The target is the GxxExxY protein from Hyphomicrobiales.

Target sequence: MSEVQDIIRLLQSRRFSLTNEKKLQAEIEVELTAFGIEHEREYRLGAGSIIDFLVKDSIGAEIKLKGSKLNIFRQVERYTGFDEIKRLILVTNVPMGMPPLVNGKPVYVVNLAKAWL

Starting binder sequence: NNEDEEKENREFINEVMGLALRVAKKLREKVRKGEMTLDELLKMVEESLNRLLTPEDSPEFVREFLKKIEEVKDKIREMIKKDQ

Here is the predicted structure of the unmutated complex.
């Protein structure tokens, strides 16, 4: 089972608060720590870009609970442009998809709103 | 408002289609070398773009998105045809 799939399964197995991005980030950090998953918060990628999580030094994770498809897509494009990001997880409640590769990097969409249907 | 949403949708579609064209341009050499067929490239691009559509998308957005996919496929065909 890939490292990315383990993270996705963890995110989908929990009921997170979806009303506040900072609260959701904190809740996700608690779960990553509890499961012994190495991560850094608010990781600086350079050029003014900061990603919410860099997991196991290669998997970016960004939380977006608000925003247009356009703005979210532009953020994904920006993050996948950095060499540190080998794969990207978009954690969101916005109904949108992504191509499987952006800048040659696998991108995964985890929509937490659908976990509550 | 409705006009702001329509503008953002148009910009989103244009940026996504631009990404699709950039990917096709990077794969152009593989098609020239015979490592990938034109049909394989078109299928890959279309499948990748279709993954952006969700059940929540309005019928109007879906129609415009699908129309733009066909336009991108035509541009790819023309690009590859020039290599022949």
């Amino acid at each position: 089972m890939s490292e990315v799939q383990d993270i996705i399964r963890l995110l989908q197995s929990r009921r997170f608060s979806l009303t506040n991005e900072k609260k959701l980030q904190a809740e996700i950090e608690v779960e990553l720590t509890a499961f012994g998953i190495e991560h850094e918060r608010e990781y600086r990628l350079g050029a003014g870009s900061i990603i919410d999580f860099l997991v196991k030094d290669s998997i970016g994770a960004e939380i977006k609970l608000k925003g247009s498809k356009l703005n979210i897509f532009r953020q994904v494009e920006r993050y996948t442009g950095f060499d540190e990001i080998k794969r990207l997880i978009l954690v969101t409640n916005v109904p949108m998809g992504m191509p499987p590769l952006v800048n040659g990097k696998p991108v995964y969409v985890v929509n937490l709103a659908k976990a509550w249907l | 408002n409705n006009e702001d949403e329509e503008k953002e949708n148009r910009e989103f579609i244009n940026e996504v289609m631009g990404l699709a064209l950039r990917v096709a341009k990077k794969l152009r050499e593989k098609v020239r070398k015979g490592e990938m067929t034109l049909d394989e490239l078109l299928k890959m691009v279309e499948e990748s773009l279709n993954r952006l559509l969700t059940p929540e998308d309005s019928p109007e957005f879906v129609r415009e998105f699908l129309k733009k996919i066909e336009e991108v496929k035509d541009k790819i065909r023309e690009m590859i045809k020039k290599d022949q």

All structures here, and all verdicts on whether a change strengthens, weakens or maintains binding, are computed rather than measured.

## Mutant 1: position 16

The binder's Val16, in helix 1, changes to Ile, and the mutant ranks worse than the starting design. Both side chains rest against the target's Phe73. Isoleucine adds a carbon without finding a new partner, so the extra bulk may simply fit less comfortably. The starting design remains the running best.

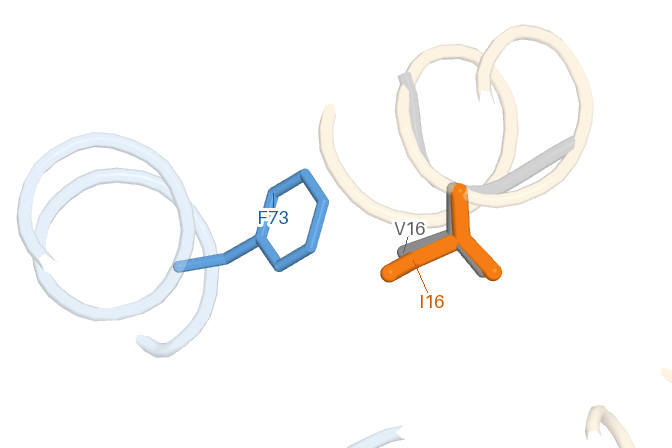
Val16 to Ile beside the target's Phe73, with the old side chain in gray, the new one in orange and target residues in blue. Each close-up shows one of several predicted models, with close polar atoms joined by dashes; a bond that most other predictions lack is treated as absent in the text.

## Mutant 2: positions 15 and 43

Glu15 to Tyr in helix 1, together with Lys43 to Gln in helix 2, ranks better. Glu15 lies against the target's Leu70 and Arg74 and forms a salt bridge with the latter, but it also sits near the like charge of the target's Glu77. Tyrosine gives up the salt bridge, contacts the target's Leu70, Phe73, Arg74 and Glu77, and hydrogen-bonds to Glu77. Elsewhere, binder Leu52 gains contact with target Phe73, while binder Glu11 eases away from target Leu70.

Trading repulsion for a hydrogen bond and broader packing is a plausible explanation, since position 43 has no lasting target contact with either side chain, but neither replacement is tested alone. Both carry forward in the new running best.

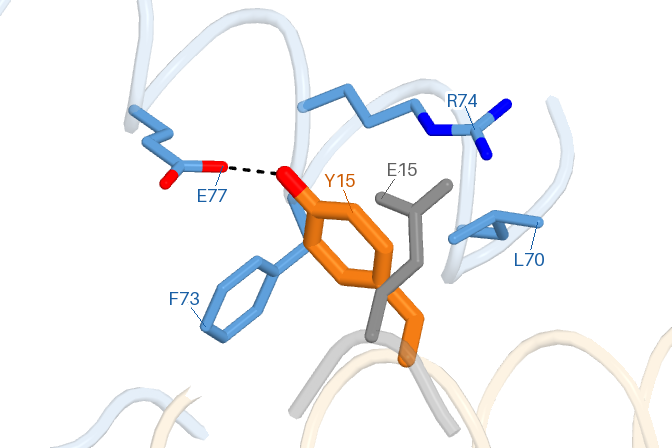
Glu15 to Tyr among the target's Leu70, Phe73, Arg74 and Glu77.

## Mutant 3: position 56

Glu56 to Tyr, in a binder loop, is far inferior to the running best by the score. The glutamate touches the target's Pro95 and forms a salt bridge with its Lys114. Tyrosine keeps only the proline contact, which suggests that the ring offers nothing to offset the lost charge pair.

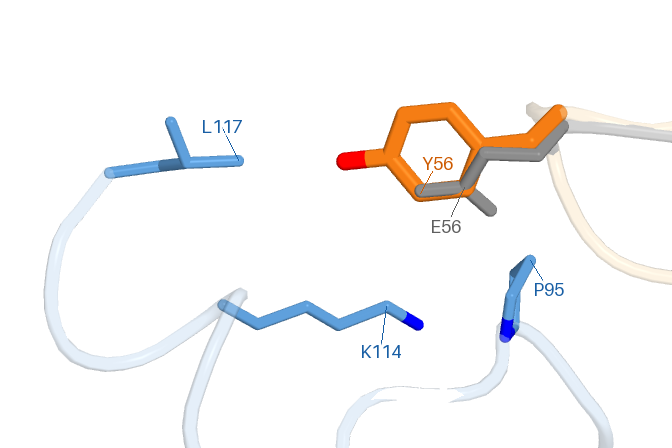
Glu56 to Tyr with the target's Pro95, Lys114 and Leu117.

## Mutant 4: position 56

With Glu56 to Asp at the same loop position, the design ranks far worse. Contact with the target's Pro95 survives, but the salt bridge to its Lys114 does not. Aspartate carries the same charge on a side chain one carbon shorter, so reach appears to matter as well as charge.

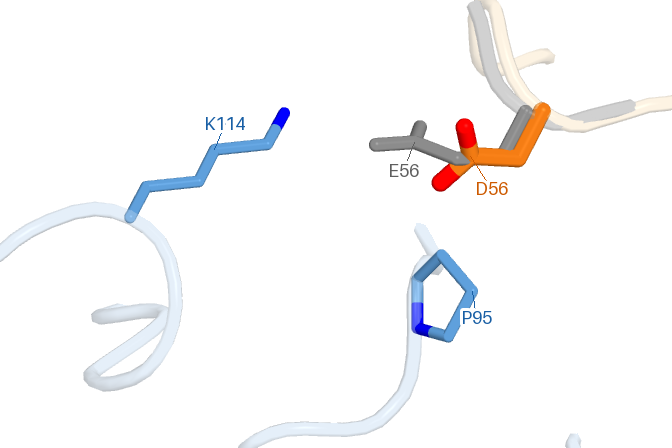
Glu56 to Asp near the target's Pro95 and Lys114.

## Mutant 5: positions 15 and 61

This mutant combines Tyr15 to Phe in helix 1 with Phe61 to Tyr in helix 3, and it ranks far worse. Without its hydroxyl, residue 15 still meets the target's Leu70, Phe73 and Arg74, but loses both its contact and its hydrogen bond with Glu77. Residue 61 goes from grazing the target's Lys69 to hydrogen-bonding with it. The missing hydroxyl, the added one or both could be responsible.

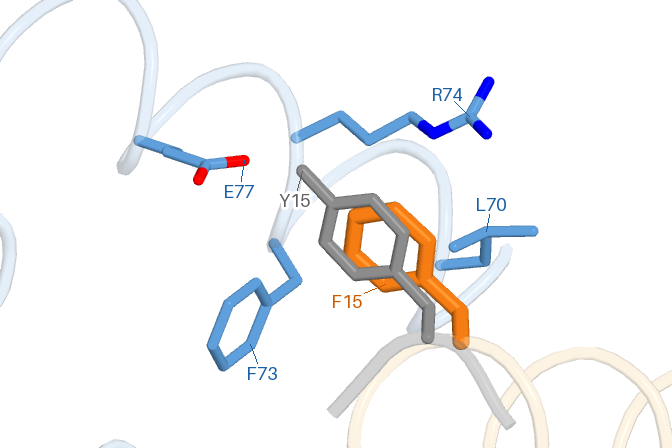
Tyr15 to Phe facing the target's Leu70, Phe73, Arg74 and Glu77.

## Mutant 6: positions 11 and 48

Glu11 to Phe in helix 1 and Ser48 to Tyr in helix 2 give a design that is far inferior by the score. Both original residues only skim the target. Phe11 now settles against the target's Leu70 and Tyr48 against its Pro99, and binder Arg51 gains a backbone-to-backbone hydrogen bond with target Met98. These added contacts do not explain the drop.

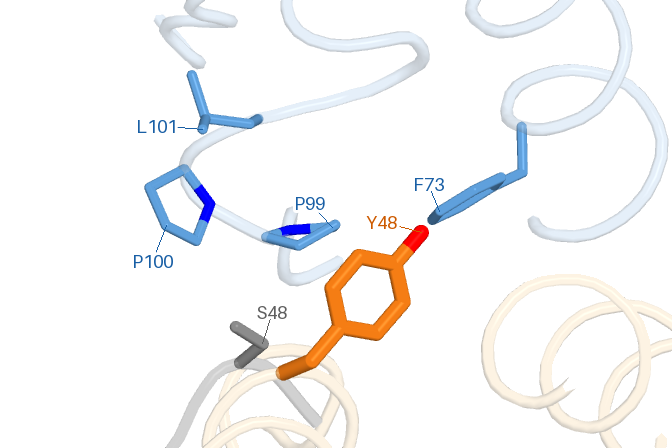
Ser48 to Tyr with the target's Phe73, Pro99, Pro100 and Leu101.

## Mutant 7: position 52

Leu52 to Ala, in helix 2, ranks far worse. Leucine nestles against the target's Phe73, Met98 and Pro99, a hydrophobic patch spanning a helix and a loop. With alanine, the binder can no longer be placed reliably on the target. A methyl group is probably too small to cover this patch, which suggests that Leu52 serves as an anchor.

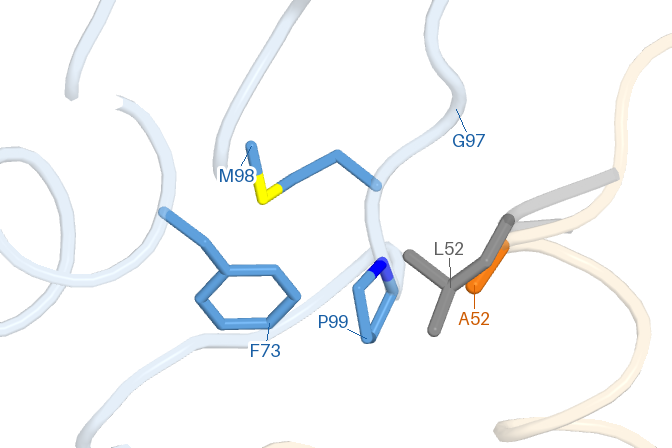
Leu52 to Ala beside the target's Phe73, Gly97, Met98 and Pro99.

## Mutant 8: position 56

Changing the loop's Glu56 to Lys makes the design far inferior by the score. Glutamate contacts the target's Pro95 and pairs with its Lys114, whereas the mutant has no dependable modelled arrangement. Repulsion between the two lysines is a reasonable guess, though there are no new contacts to confirm it.

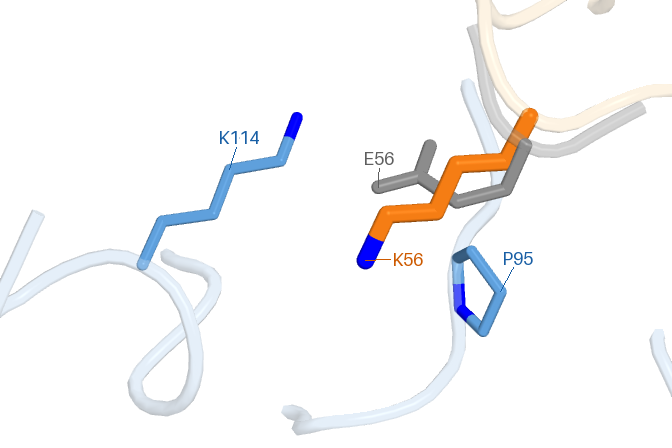
Glu56 to Lys with the target's Pro95 and Lys114.

## Mutant 9: position 57

Next along the binder loop, Asp57 to Ala ranks far worse. Aspartate forms a salt bridge with the target's Lys69, while alanine makes no persistent contact at all. Since this is the only replacement, the charge pair is likely to be an important part of the interface.

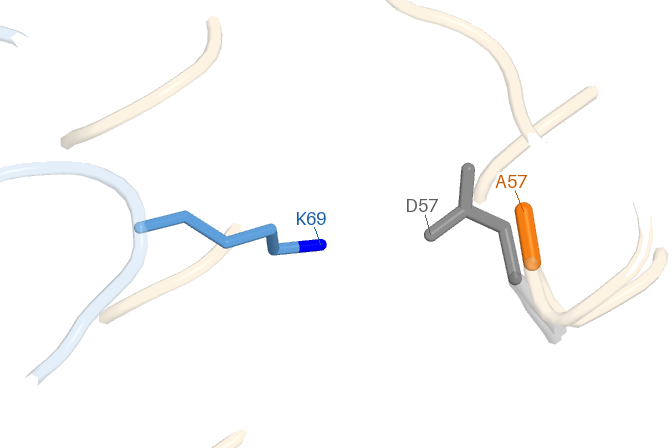
Asp57 to Ala next to the target's Lys69.

## Mutant 10: positions 52 and 54

Leu52 to Phe in helix 2 comes with Thr54 to Glu in the loop, and the pair ranks far worse. In the running best, Leu52 meets the target's Phe73, Met98 and Pro99, and Thr54 leans on its Met96. The mutant's placement is too uncertain to read contacts from. The ring may crowd the patch, or a charge may be unwelcome beside methionine, but the effects cannot be separated.

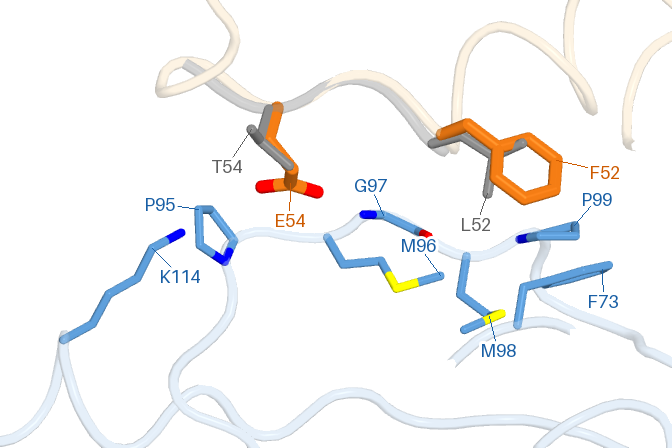
Leu52 to Phe and Thr54 to Glu with the target's Phe73, Pro95 through Pro99, and Lys114.

## Mutant 11: position 16

By the score, Val16 to Pro is far inferior to the running best. Valine sits against the target's Phe73, and with proline no trustworthy complex emerges. Proline lacks the backbone amide hydrogen that a helix uses for bonding, so it probably distorts helix 1 where it faces the target.

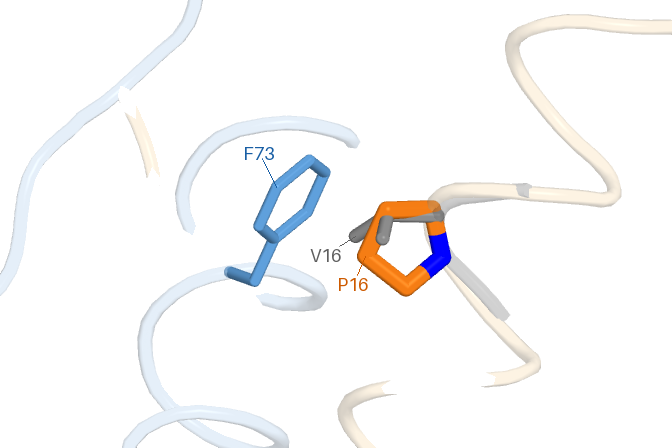
Val16 to Pro beside the target's Phe73.

## Mutant 12: position 11

Glu11 to Leu, in helix 1, ranks about the same as the running best. Either side chain only brushes the target's Leu70, suggesting a peripheral position. The binder's Glu8 picks up a contact and a hydrogen bond with the target's Ser68, to no evident net benefit. The replacement is not carried forward.

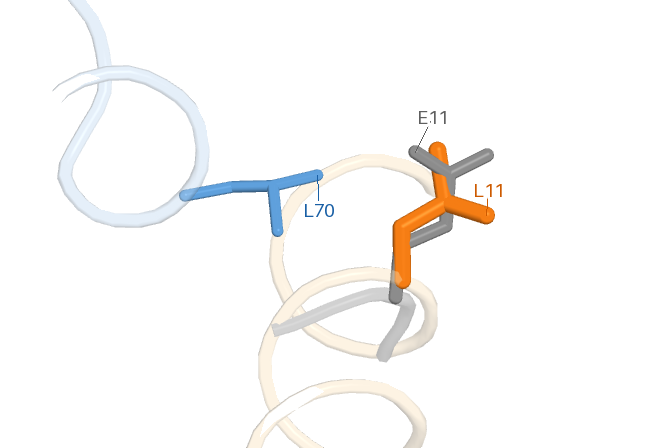
Glu11 to Leu near the target's Leu70.

## Mutant 13: position 61

In helix 3, Phe61 to Leu is superior by the score. Both residues make only glancing contact with the target's Lys69, so the contacts do not account for the gain. A smaller hydrophobic side chain might sit more easily within the binder or at the edge of the interface. Leu61 joins Tyr15 and Gln43 in the running best.

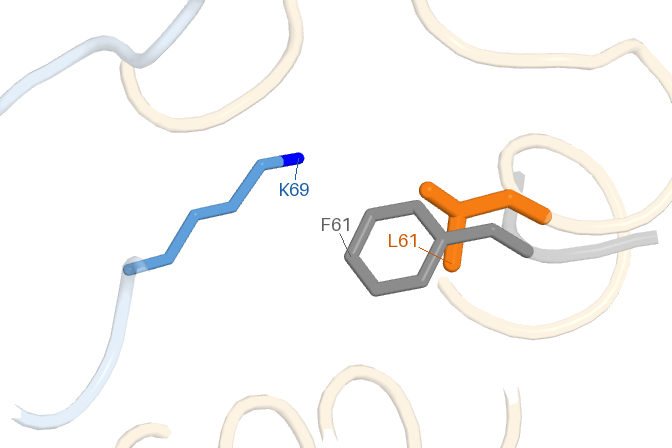
Phe61 to Leu near the target's Lys69.

## Mutant 14: positions 11 and 57

Pairing Glu11 to Arg in helix 1 with Asp57 to Glu in the loop yields a mutant that ranks far worse. Residue 11 still grazes the target's Leu70, and residue 57 still forms a salt bridge with its Lys69, leaving the result unexplained by contacts. Either the charge reversal or the longer acidic side chain could carry a cost.

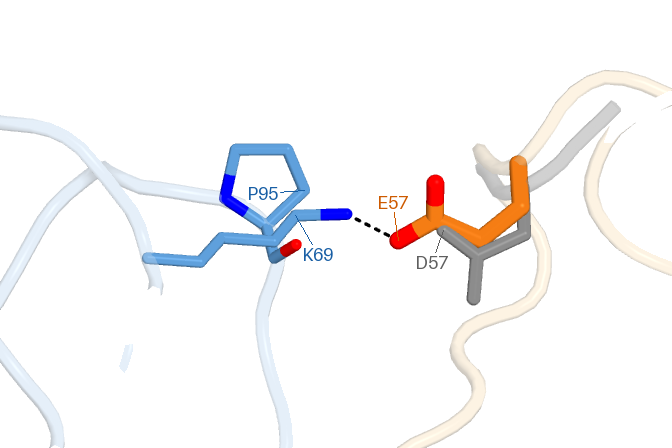
Asp57 to Glu with the target's Lys69 and Pro95.

## Mutant 15: positions 51 and 52

Arg51 to Ile and Leu52 to Lys, neighbors in helix 2, together rank far worse. Beforehand, Arg51 lies along the target's Pro100 and Leu52 covers its Phe73, Met98 and Pro99. Afterward, the binder has no reliable position on the target. Burying a lysine charge in that hydrophobic patch would be expected to weaken binding, although losing the arginine may also contribute.

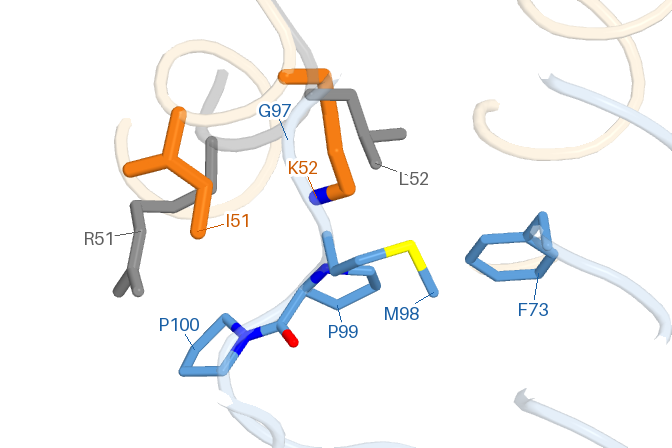
Arg51 to Ile and Leu52 to Lys with the target's Phe73 and Gly97 through Pro100.

## Mutant 16: position 51

Arg51 to Lys, on its own, is far inferior by the score. Arginine's firm contact with the target's Pro100 gives way to faint touches along the target loop from Gly97 to Pro100. The positive charge is preserved, so the difference probably lies in arginine's greater length and flat guanidinium group, which can rest against a proline ring.

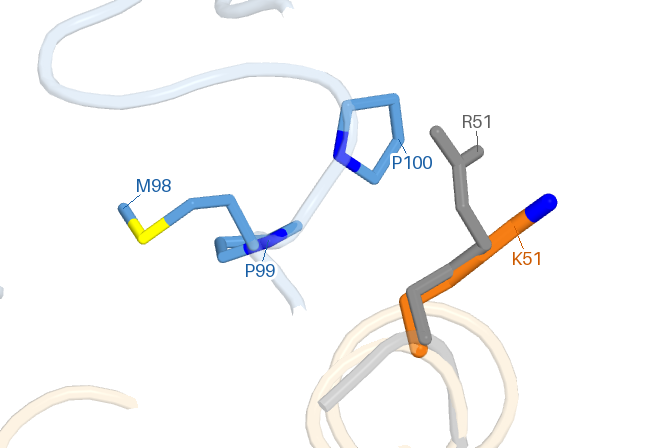
Arg51 to Lys beside the target's Met98, Pro99 and Pro100.

## Mutant 17: position 19

Leu19 to Trp, in helix 1, ranks far better. Leucine contacts only the target's Phe73, whereas tryptophan reaches both Phe73 and Pro99. The broad indole ring seems well suited to spanning the hydrophobic surface between the target's helix and loop.

Other contacts shift too. Binder Arg22 gains a salt bridge to target Glu77, binder Phe12 loses contact with target Phe73, and binder Glu56 loses its salt bridge to target Lys114, which is apparently dispensable in this setting. Trp19 is carried forward in the new running best.

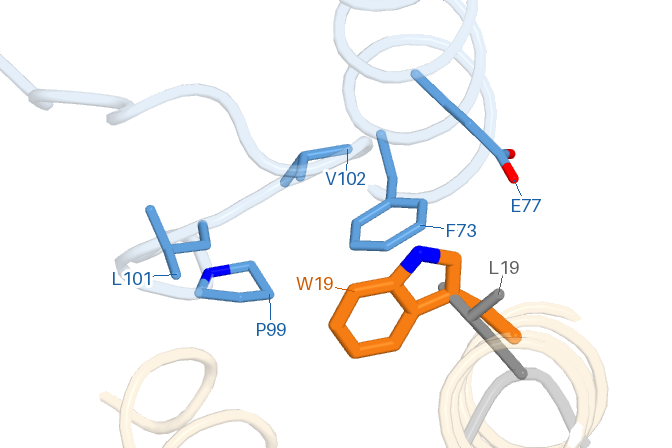
Leu19 to Trp among the target's Phe73, Glu77, Pro99, Leu101 and Val102.

## Mutant 18: positions 52 and 57

With Leu52 to Phe in helix 2 and Asp57 to Gln in the loop, the design ranks worse. Phenylalanine keeps contact with the target's Phe73 and Pro99 but not Met98, and neutral glutamine reduces the salt bridge with the target's Lys69 to a light touch. Binder Arg51 gains contact with target Pro99. Either loss might outweigh that gain.

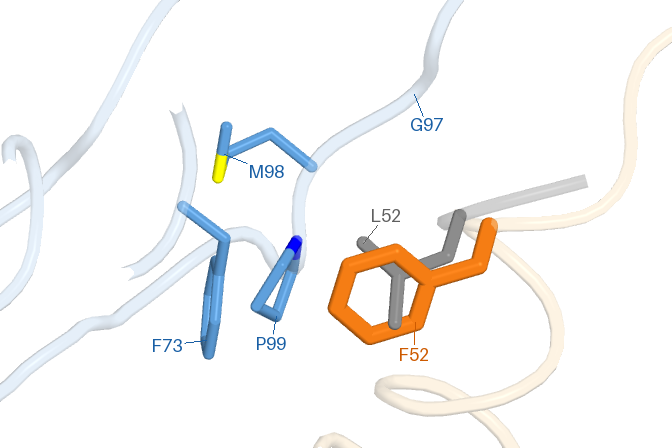
Leu52 to Phe with the target's Phe73, Gly97, Met98 and Pro99.

## Mutant 19: position 12

Phe12 to Ser, in helix 1, is far inferior by the score. Phenylalanine lies across the target's Lys69 and Leu70, while serine retains only Leu70. The changes spread: binder Tyr15 loses target Leu70 and Phe73, and binder Arg51 loses target Pro100, although binder Trp19 and Ser48 gain contacts with target Glu77 and Pro99, respectively. The large ring probably helps hold the whole binder in its orientation.

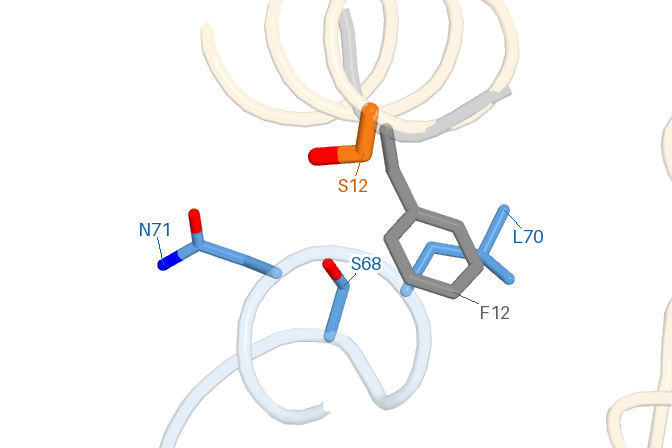
Phe12 to Ser, with the old binder overlaid on the new pose, near the target's Ser68, Leu70 and Asn71.

## The overall best and what the target wants

Mutant 17 is the overall best, carrying Glu15 to Tyr, Leu19 to Trp, Lys43 to Gln and Phe61 to Leu. It ranks far better than the starting design, and its interface is predicted with confidence.

Final binder sequence: NNEDEEKENREFINYVMGWALRVAKKLREKVRKGEMTLDELLQMVEESLNRLLTPEDSPELVREFLKKIEEVKDKIREMIKKDQ

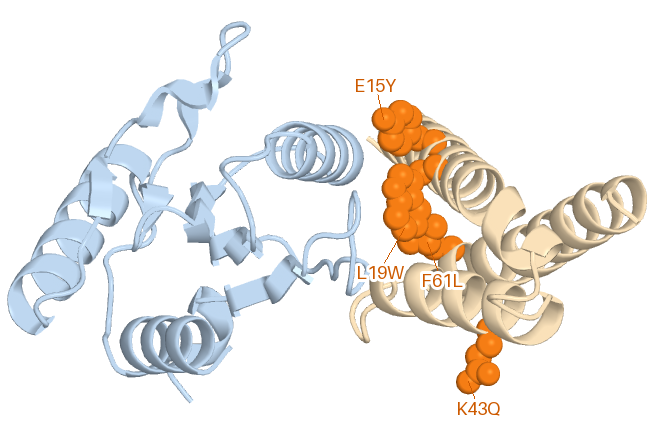
The whole final complex, with the target in pale blue, the binder in pale orange and side chains that differ from the start as orange spheres.

The predictions favor a binder that covers the target's hydrophobic surface around Leu70, Phe73, Met98 and Pro99. On the binder's helix 1, that means aromatic Phe12, compact Val16, broad Trp19 and Tyr15, whose hydroxyl reaches the target's Glu77. On helix 2, they favor leucine at 52 and arginine at 51, where lysine is no substitute. At the binder's position 61, leucine is preferred to phenylalanine.

Around this center, the favored design pairs binder Asp57 with target Lys69 and binder Arg22 with target Glu77. The binder's Thr54 and Glu56 meet the target loop around Pro95, and glutamate outranks every alternative tried at 56, even though its salt bridge is absent from the final complex.

The predictions argue against shrinking the binder's Phe12 or Leu52, putting isoleucine or proline at 16, or removing the charge at 57. Phenylalanine and lysine at 52 also fare poorly, though each is seen only alongside another replacement. Added bulk is favored most clearly at 19, where it spans the target's Phe73 and Pro99, but extra contacts alone do not ensure a better rank.